# A nanobody against a bacterial carrier domain-containing protein

The target is a bacterial carrier domain-containing protein: MNSETIDSRVIGALREIAPEIEDEELSSDVPLRDQVDLDSMDWLNFLVRLHAVFGVDIPESDYATLVTVEDIVEYIASQTHT

The starting nanobody, numbered sequentially along its chain: QVQLVESGGGLVQAGGSLRLSCAASGIVIEYYDMAWYRQDPGKQRALVARINRDGGTNYDDSVKGRFTISRDNAKNTVHLQMNSLKPEDTAVYYCNAYKPSIGLNYWGQGTQVTVSS

The two are predicted to dock like this:
Amino acid sequence: MNSETIDSRVIGALREIAPEIEDEELSSDVPLRDQVDLDSMDWLNFLVRLHAVFGVDIPESDYATLVTVEDIVEYIASQTHT
Amino acid sequence: QVQLVESGGGLVQAGGSLRLSCAASGIVIEYYDMAWYRQDPGKQRALVARINRDGGTNYDDSVKGRFTISRDNAKNTVHLQMNSLKPEDTAVYYCNAYKPSIGLNYWGQGTQVTVSS
Repeated sequence: MNSETIDSRVIGALREIAPEIEDEELSSDVPLRDQVDLDSMDWLNFLVRLHAVFGVDIPESDYATLVTVEDIVEYIASQTHT
Repeated sequence: QVQLVESGGGLVQAGGSLRLSCAASGIVIEYYDMAWYRQDPGKQRALVARINRDGGTNYDDSVKGRFTISRDNAKNTVHLQMNSLKPEDTAVYYCNAYKPSIGLNYWGQGTQVTVSS
């Protein structure tokens, strides 16, 4: 799975948690929580959704490394051996 | 990883020319709207030129007739030919890739263009 496909699915998962972002432009290199108003539960639900969408395990020890869309896409790409 | 790497900036005399290049990796630019933005210190990035996936172009009025954006999908590159440069063109120039279906922008690190009088 290439990065282009992963980014669309990541944003899709985010839109399921925070539908209000459909009208927003996002930057891939800015902290996601600075661009989208997610509380701690929303953030956790988003990470759980990524596990469901991509079939990847994301251990809690890695949560802090997933800051930007770029971070998330690269993490998933590394786990799916694309 | 997605990377947009600009090159071709530098110092040039007013009236001169520069050609900026943007090499993309991790995306296939054929599926993206590509653009050049520029940023003066303390200001927001401003659109300079855009080239859509189908080849349609838009230019800021201040650069029309002087700058030309082009894309080479086979080489995964975008170019900005800058002619008749003026001191007010001095800025950091950023390559941008935009995917409209998901509202996501990718940005380069920028290349400095300085036009001396």

Every structure and outcome here is a computed prediction, and none is a laboratory measurement.

## The middle of CDR3

The first design, G103L in the binder's CDR3, is predicted to associate with the target more readily than the starting nanobody, which has no reliable docked position. L103 lies against the target's D23, E24 and E25, and its backbone hydrogen-bonds to that of target L26. Leucine probably supplies packing surface and restrains a loop that glycine leaves flexible. This design becomes the incumbent.

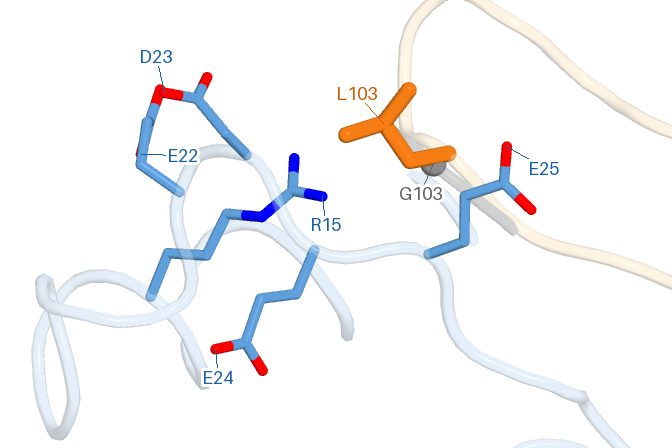
G103L beside target R15 and E22 to E25, with the old side chain gray, the new one orange and target residues blue. In every panel, a dashed line is a polar contact in that particular model; the description keeps to bonds found in a majority of the models.

With S101I, the predicted affinity stays about where it was. The serine only grazes target R15, and the isoleucine makes no lasting contact, so the added hydrocarbon seems to have nothing to cover. S101 stays.

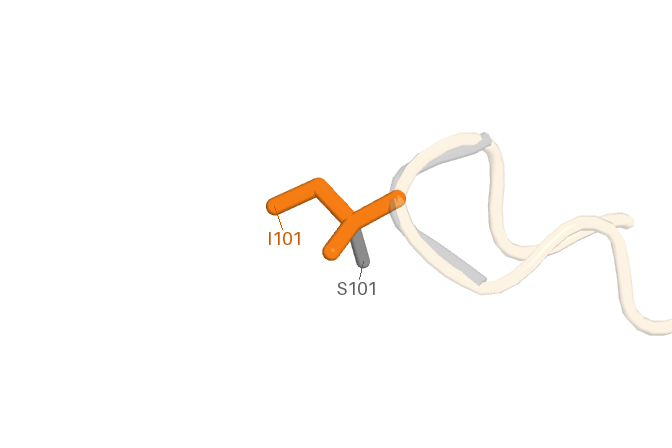
S101I, with no target residue near enough to draw.

Swapped into the incumbent, N105H greatly boosts predicted binding. The asparagine already pairs its backbone with target L26 and S28. Histidine keeps that pairing, gives up an additional hydrogen bond to the L26 backbone, and both packs against and hydrogen-bonds to target E25. An imidazole can donate a hydrogen bond to a carboxylate, which plausibly explains the gain. H105 is carried forward.

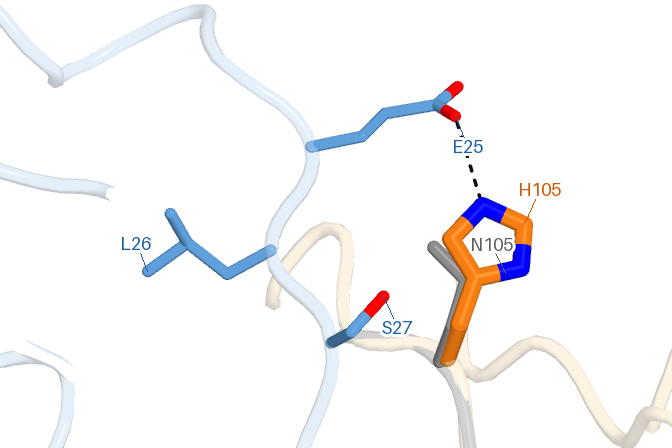
N105H beside target E25, L26 and S27.

## Position 102 and the target helix

I102L on the binder brings predicted binding down. Both isomers pack against D7, S8 and I11 of a target helix, with a backbone hydrogen bond to target R15. Binder K99, however, loses its hydrogen bond to the backbone of target E4, so moving the side chain's branch point may shift the loop. I102 stays.

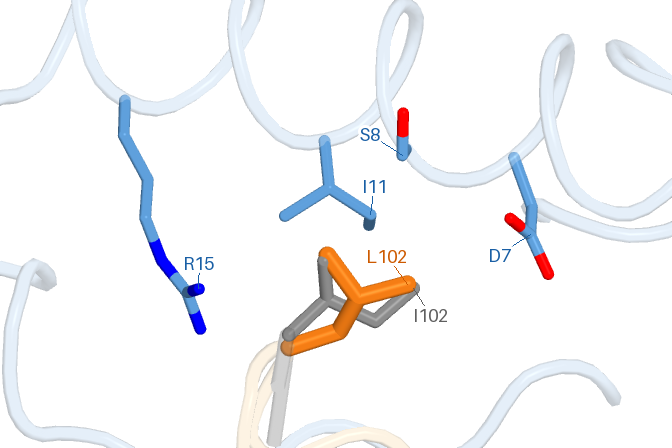
I102L beside target D7, S8, I11 and R15.

The I102A variant is also expected to associate less readily than the incumbent. Alanine keeps the contacts with target I11 and R15 but no longer reaches D7 or S8. Binder L104 picks up D7, apparently without making up for the lost coverage, and the edit is dropped.

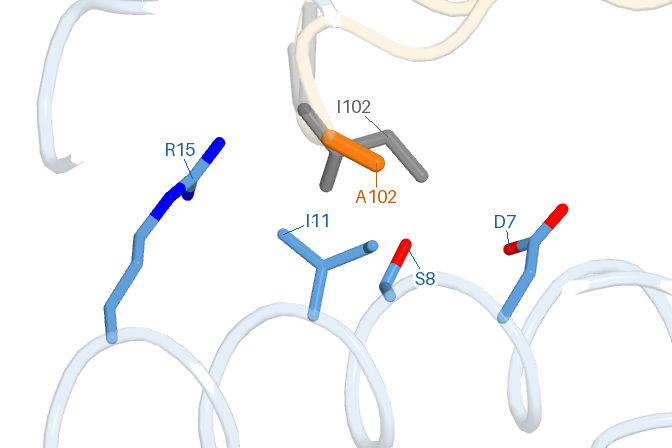
I102A with target D7, S8, I11 and R15.

## The stretch from 102 to 105

With L103I, the predicted affinity falls sharply. Leucine's packing along target D23 to E25 and its backbone bond to L26 give way to a complex that cannot be placed reliably. Isoleucine is just as hydrophobic, so I suspect its branch next to the backbone fits poorly here. L103 stays.

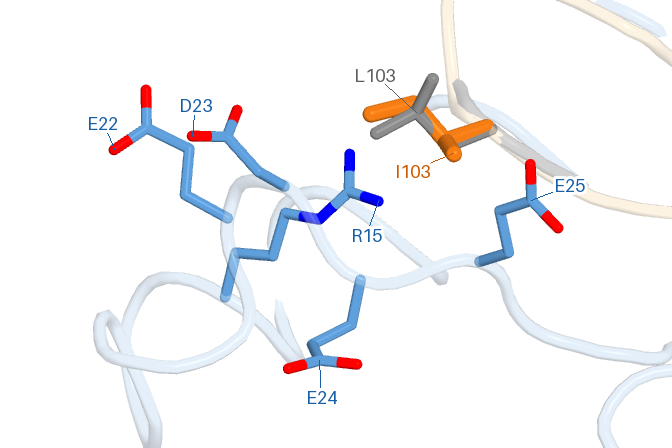
L103I beside target R15 and E22 to E25.

Put into the incumbent, H105L severely impairs modelled binding. Leucine keeps the backbone pairing and still packs against target E25, but cannot hydrogen-bond to its carboxylate. Binder L104 also loses contact with target S27. Bulk alone seems insufficient, and H105 is retained.

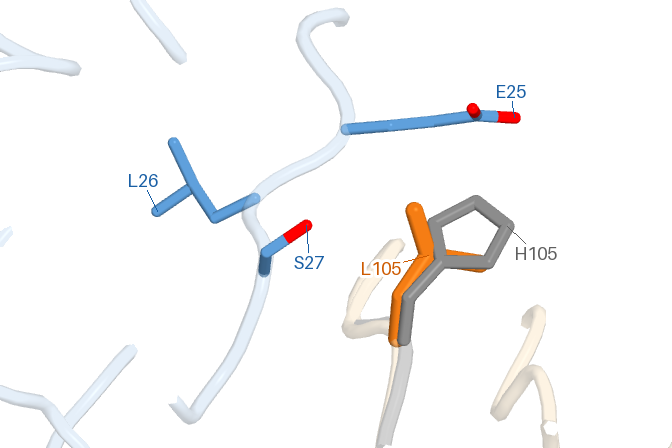
H105L with target E25, L26 and S27.

For I102H, predicted binding is far below the incumbent's. Where isoleucine rests on target D7, S8 and I11, histidine yields no trustworthy arrangement to inspect. A flat, polar ring may simply be a poor match for this patch of helix. The edit is discarded.

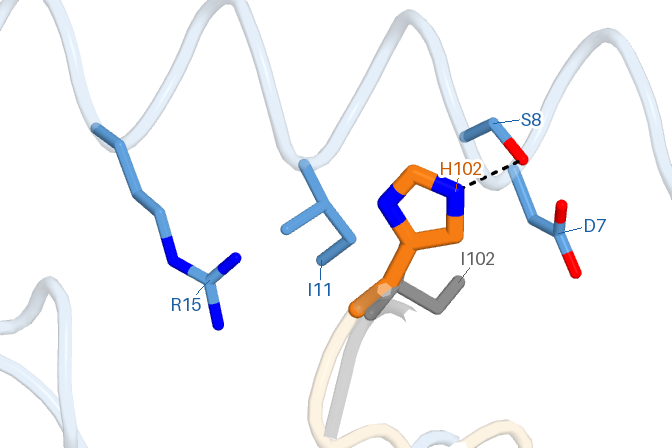
I102H beside target D7, S8, I11 and R15.

The I102E variant is predicted to associate much less readily than the incumbent. Glutamate gains a hydrogen bond to target S8 and keeps the contacts with S8, I11 and R15, but stops packing against D7, while binder L104 loses target S27. A negative charge near D7 and hydrophobic I11 probably costs more than the new bond returns. I102 stays.

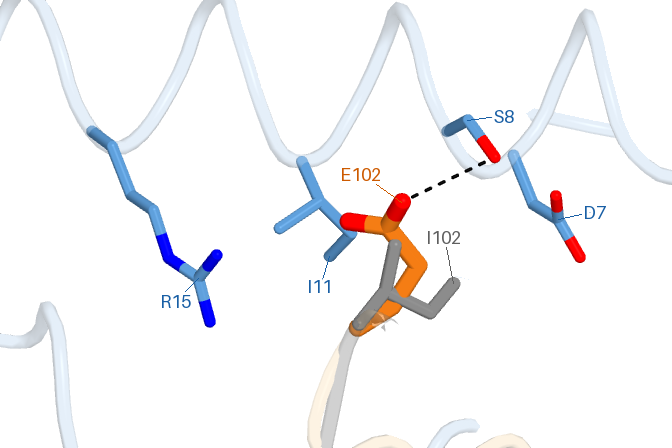
I102E with target D7, S8, I11 and R15.

With H105A, the computed affinity drops steeply. The backbone bonds to target L26 and S28 survive, but position 105 loses E25 altogether. So do its neighbours: binder Y98 loses a hydrogen bond to E25, and L103 its packing there. Binder L104 trades target S27 for D7. Histidine may therefore help organize the contacts around it, and it is kept.

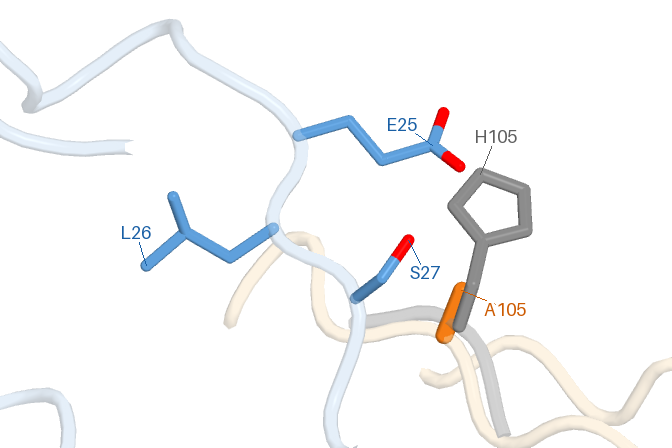
H105A beside target E25, L26 and S27.

## The flank of CDR3, positions 98 and 101

Introduced into the incumbent, Y98L boosts predicted binding. Tyrosine packs against target E25 and hydrogen-bonds to it, whereas leucine only brushes it. Binder H105 shifts its packing from E25 to target L26 while keeping its E25 hydrogen bond, and binder Q1 leaves target E74. The smaller residue may let the histidine settle better, though these contacts do not clearly explain the gain. This is the new incumbent.

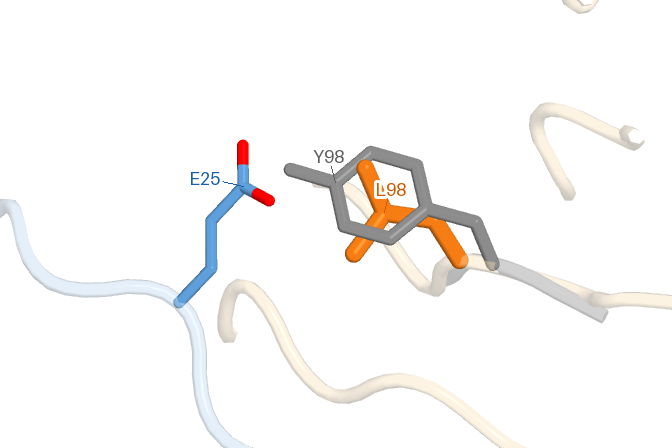
Y98L beside target E25.

S101I, now on the L98 background, leaves predicted binding essentially flat. Serine and isoleucine both make only glancing contact with target R15, so this position again looks peripheral. The serine stays.

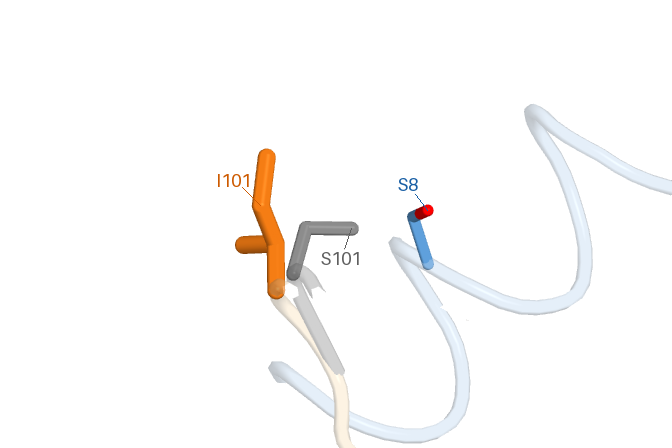
S101I with target S8.

## Between the target's loop and helices

The L104F variant is expected to associate far less readily than the incumbent. Leucine nestles against target L26, S27, S28 and V69, and phenylalanine touches all of these plus I11. Meanwhile, binder H105 swings its packing from L26 back to E25, and the backbone of binder Q1 gains a hydrogen bond to target S3. The extra contacts do not explain a loss, but the ring may be too large and displace the loop. L104 stays.

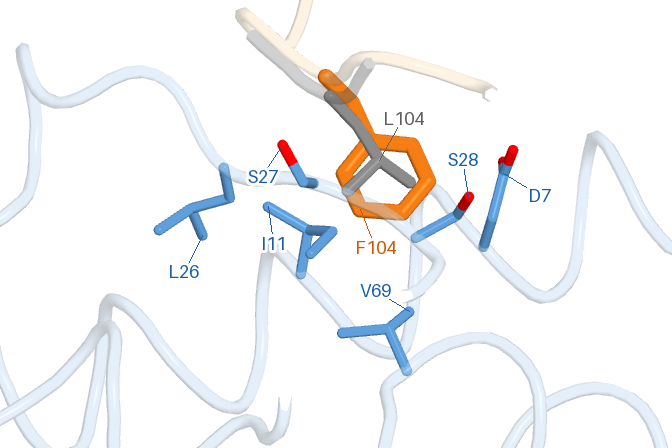
L104F among target D7, I11, L26, S27, S28 and V69.

With I102N, the predicted affinity falls. Asparagine keeps the contacts with target I11 and R15 and hydrogen-bonds to S8, but loses the packing on D7 and S8, while binder L104 picks up D7. As with glutamate, a polar bond seems a poor exchange for isoleucine's fit, and the edit is dropped.

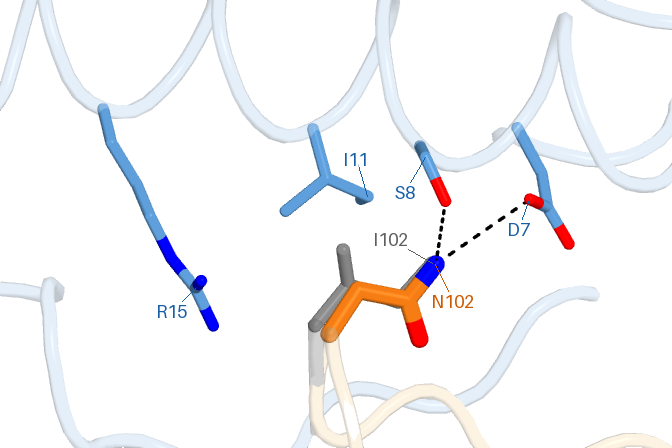
I102N beside target D7, S8, I11 and R15.

Swapped into the incumbent, L103M impairs modelled binding. Methionine lies along the same target D23 to E25 and keeps the backbone bond to L26, so the contacts leave the loss unexplained. Its greater flexibility may make it costlier to hold still. L103 is retained.

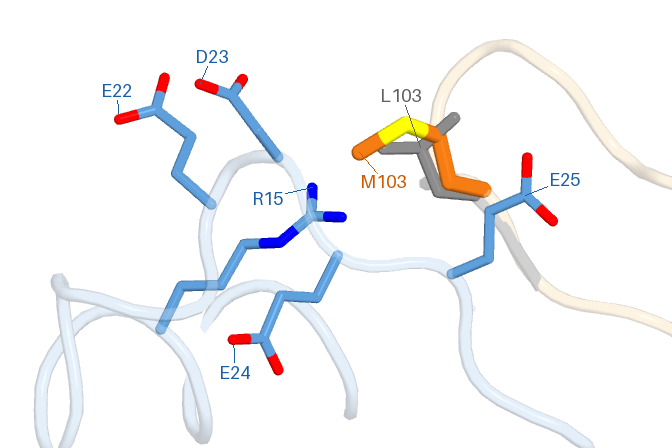
L103M with target R15 and E22 to E25.

L104A on the binder sends predicted binding far down. Without leucine's packing against target L26, S27, S28 and V69, the nanobody has no dependable placement. A methyl group is probably too small to anchor the loop in this partly hydrophobic recess. L104 stays.

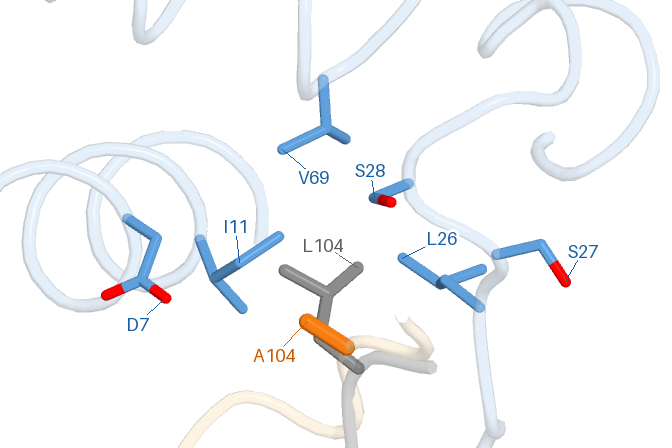
L104A laid onto the earlier design's pose, with target D7, I11, L26, S27, S28 and V69.

The H105I variant is predicted to associate less readily than the incumbent. Isoleucine packs against target E25 instead of L26, and binder L104 gains contact with target D7. The backbone pairing holds, but the hydrogen bond to E25 and an additional one to S28 disappear. Another nonpolar residue thus seems unable to stand in for histidine, which stays.

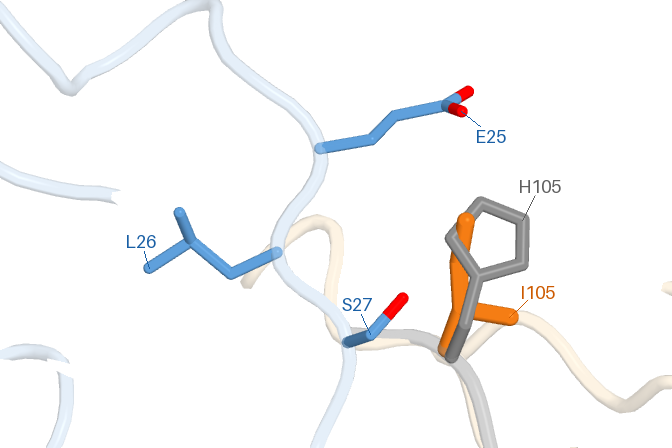
H105I beside target E25, L26 and S27.

## The whole interface

The best design carries Y98L, G103L and N105H. It is predicted to bind far better than the starting nanobody, with moderate confidence in the modelled interface.

Its sequence: QVQLVESGGGLVQAGGSLRLSCAASGIVIEYYDMAWYRQDPGKQRALVARINRDGGTNYDDSVKGRFTISRDNAKNTVHLQMNSLKPEDTAVYYCNALKPSILLHYWGQGTQVTVSS

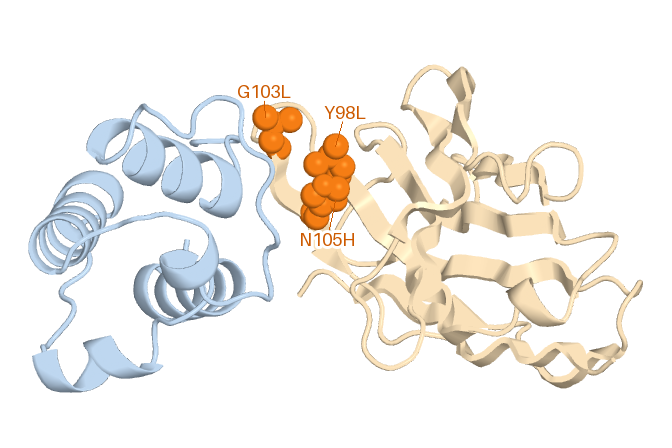
The final complex, target pale blue and binder pale orange, with side chains that differ from the start as orange spheres.

## What this target wants

The predictions favor a CDR3 that runs along the target's loop, pairing the backbones of binder 103 and 105 with target L26 and S28. Three aliphatic side chains carry much of the packing: I102 on the helix at D7, S8 and I11, L103 along D23 to E25, and L104 against L26 to S28 and V69. Shape appears to matter as much as hydrophobicity, since even exchanging leucine and isoleucine at 102 or 103 lowers predicted binding.

At 105 the predictions favor histidine, which can hydrogen-bond to target E25, and at 98 they prefer leucine to tyrosine. Position 101 accepts serine or isoleucine alike. Binder K99 adds a salt bridge to target D7 and hydrogen bonds to T5 and S8, while Y106 hydrogen-bonds to D7 and framework W107 to S27, though none of these three was varied.

The predictions argue against small, polar or acidic residues at 102, glycine or methionine at 103, a much smaller or larger side chain at 104, and nonpolar replacements at 105.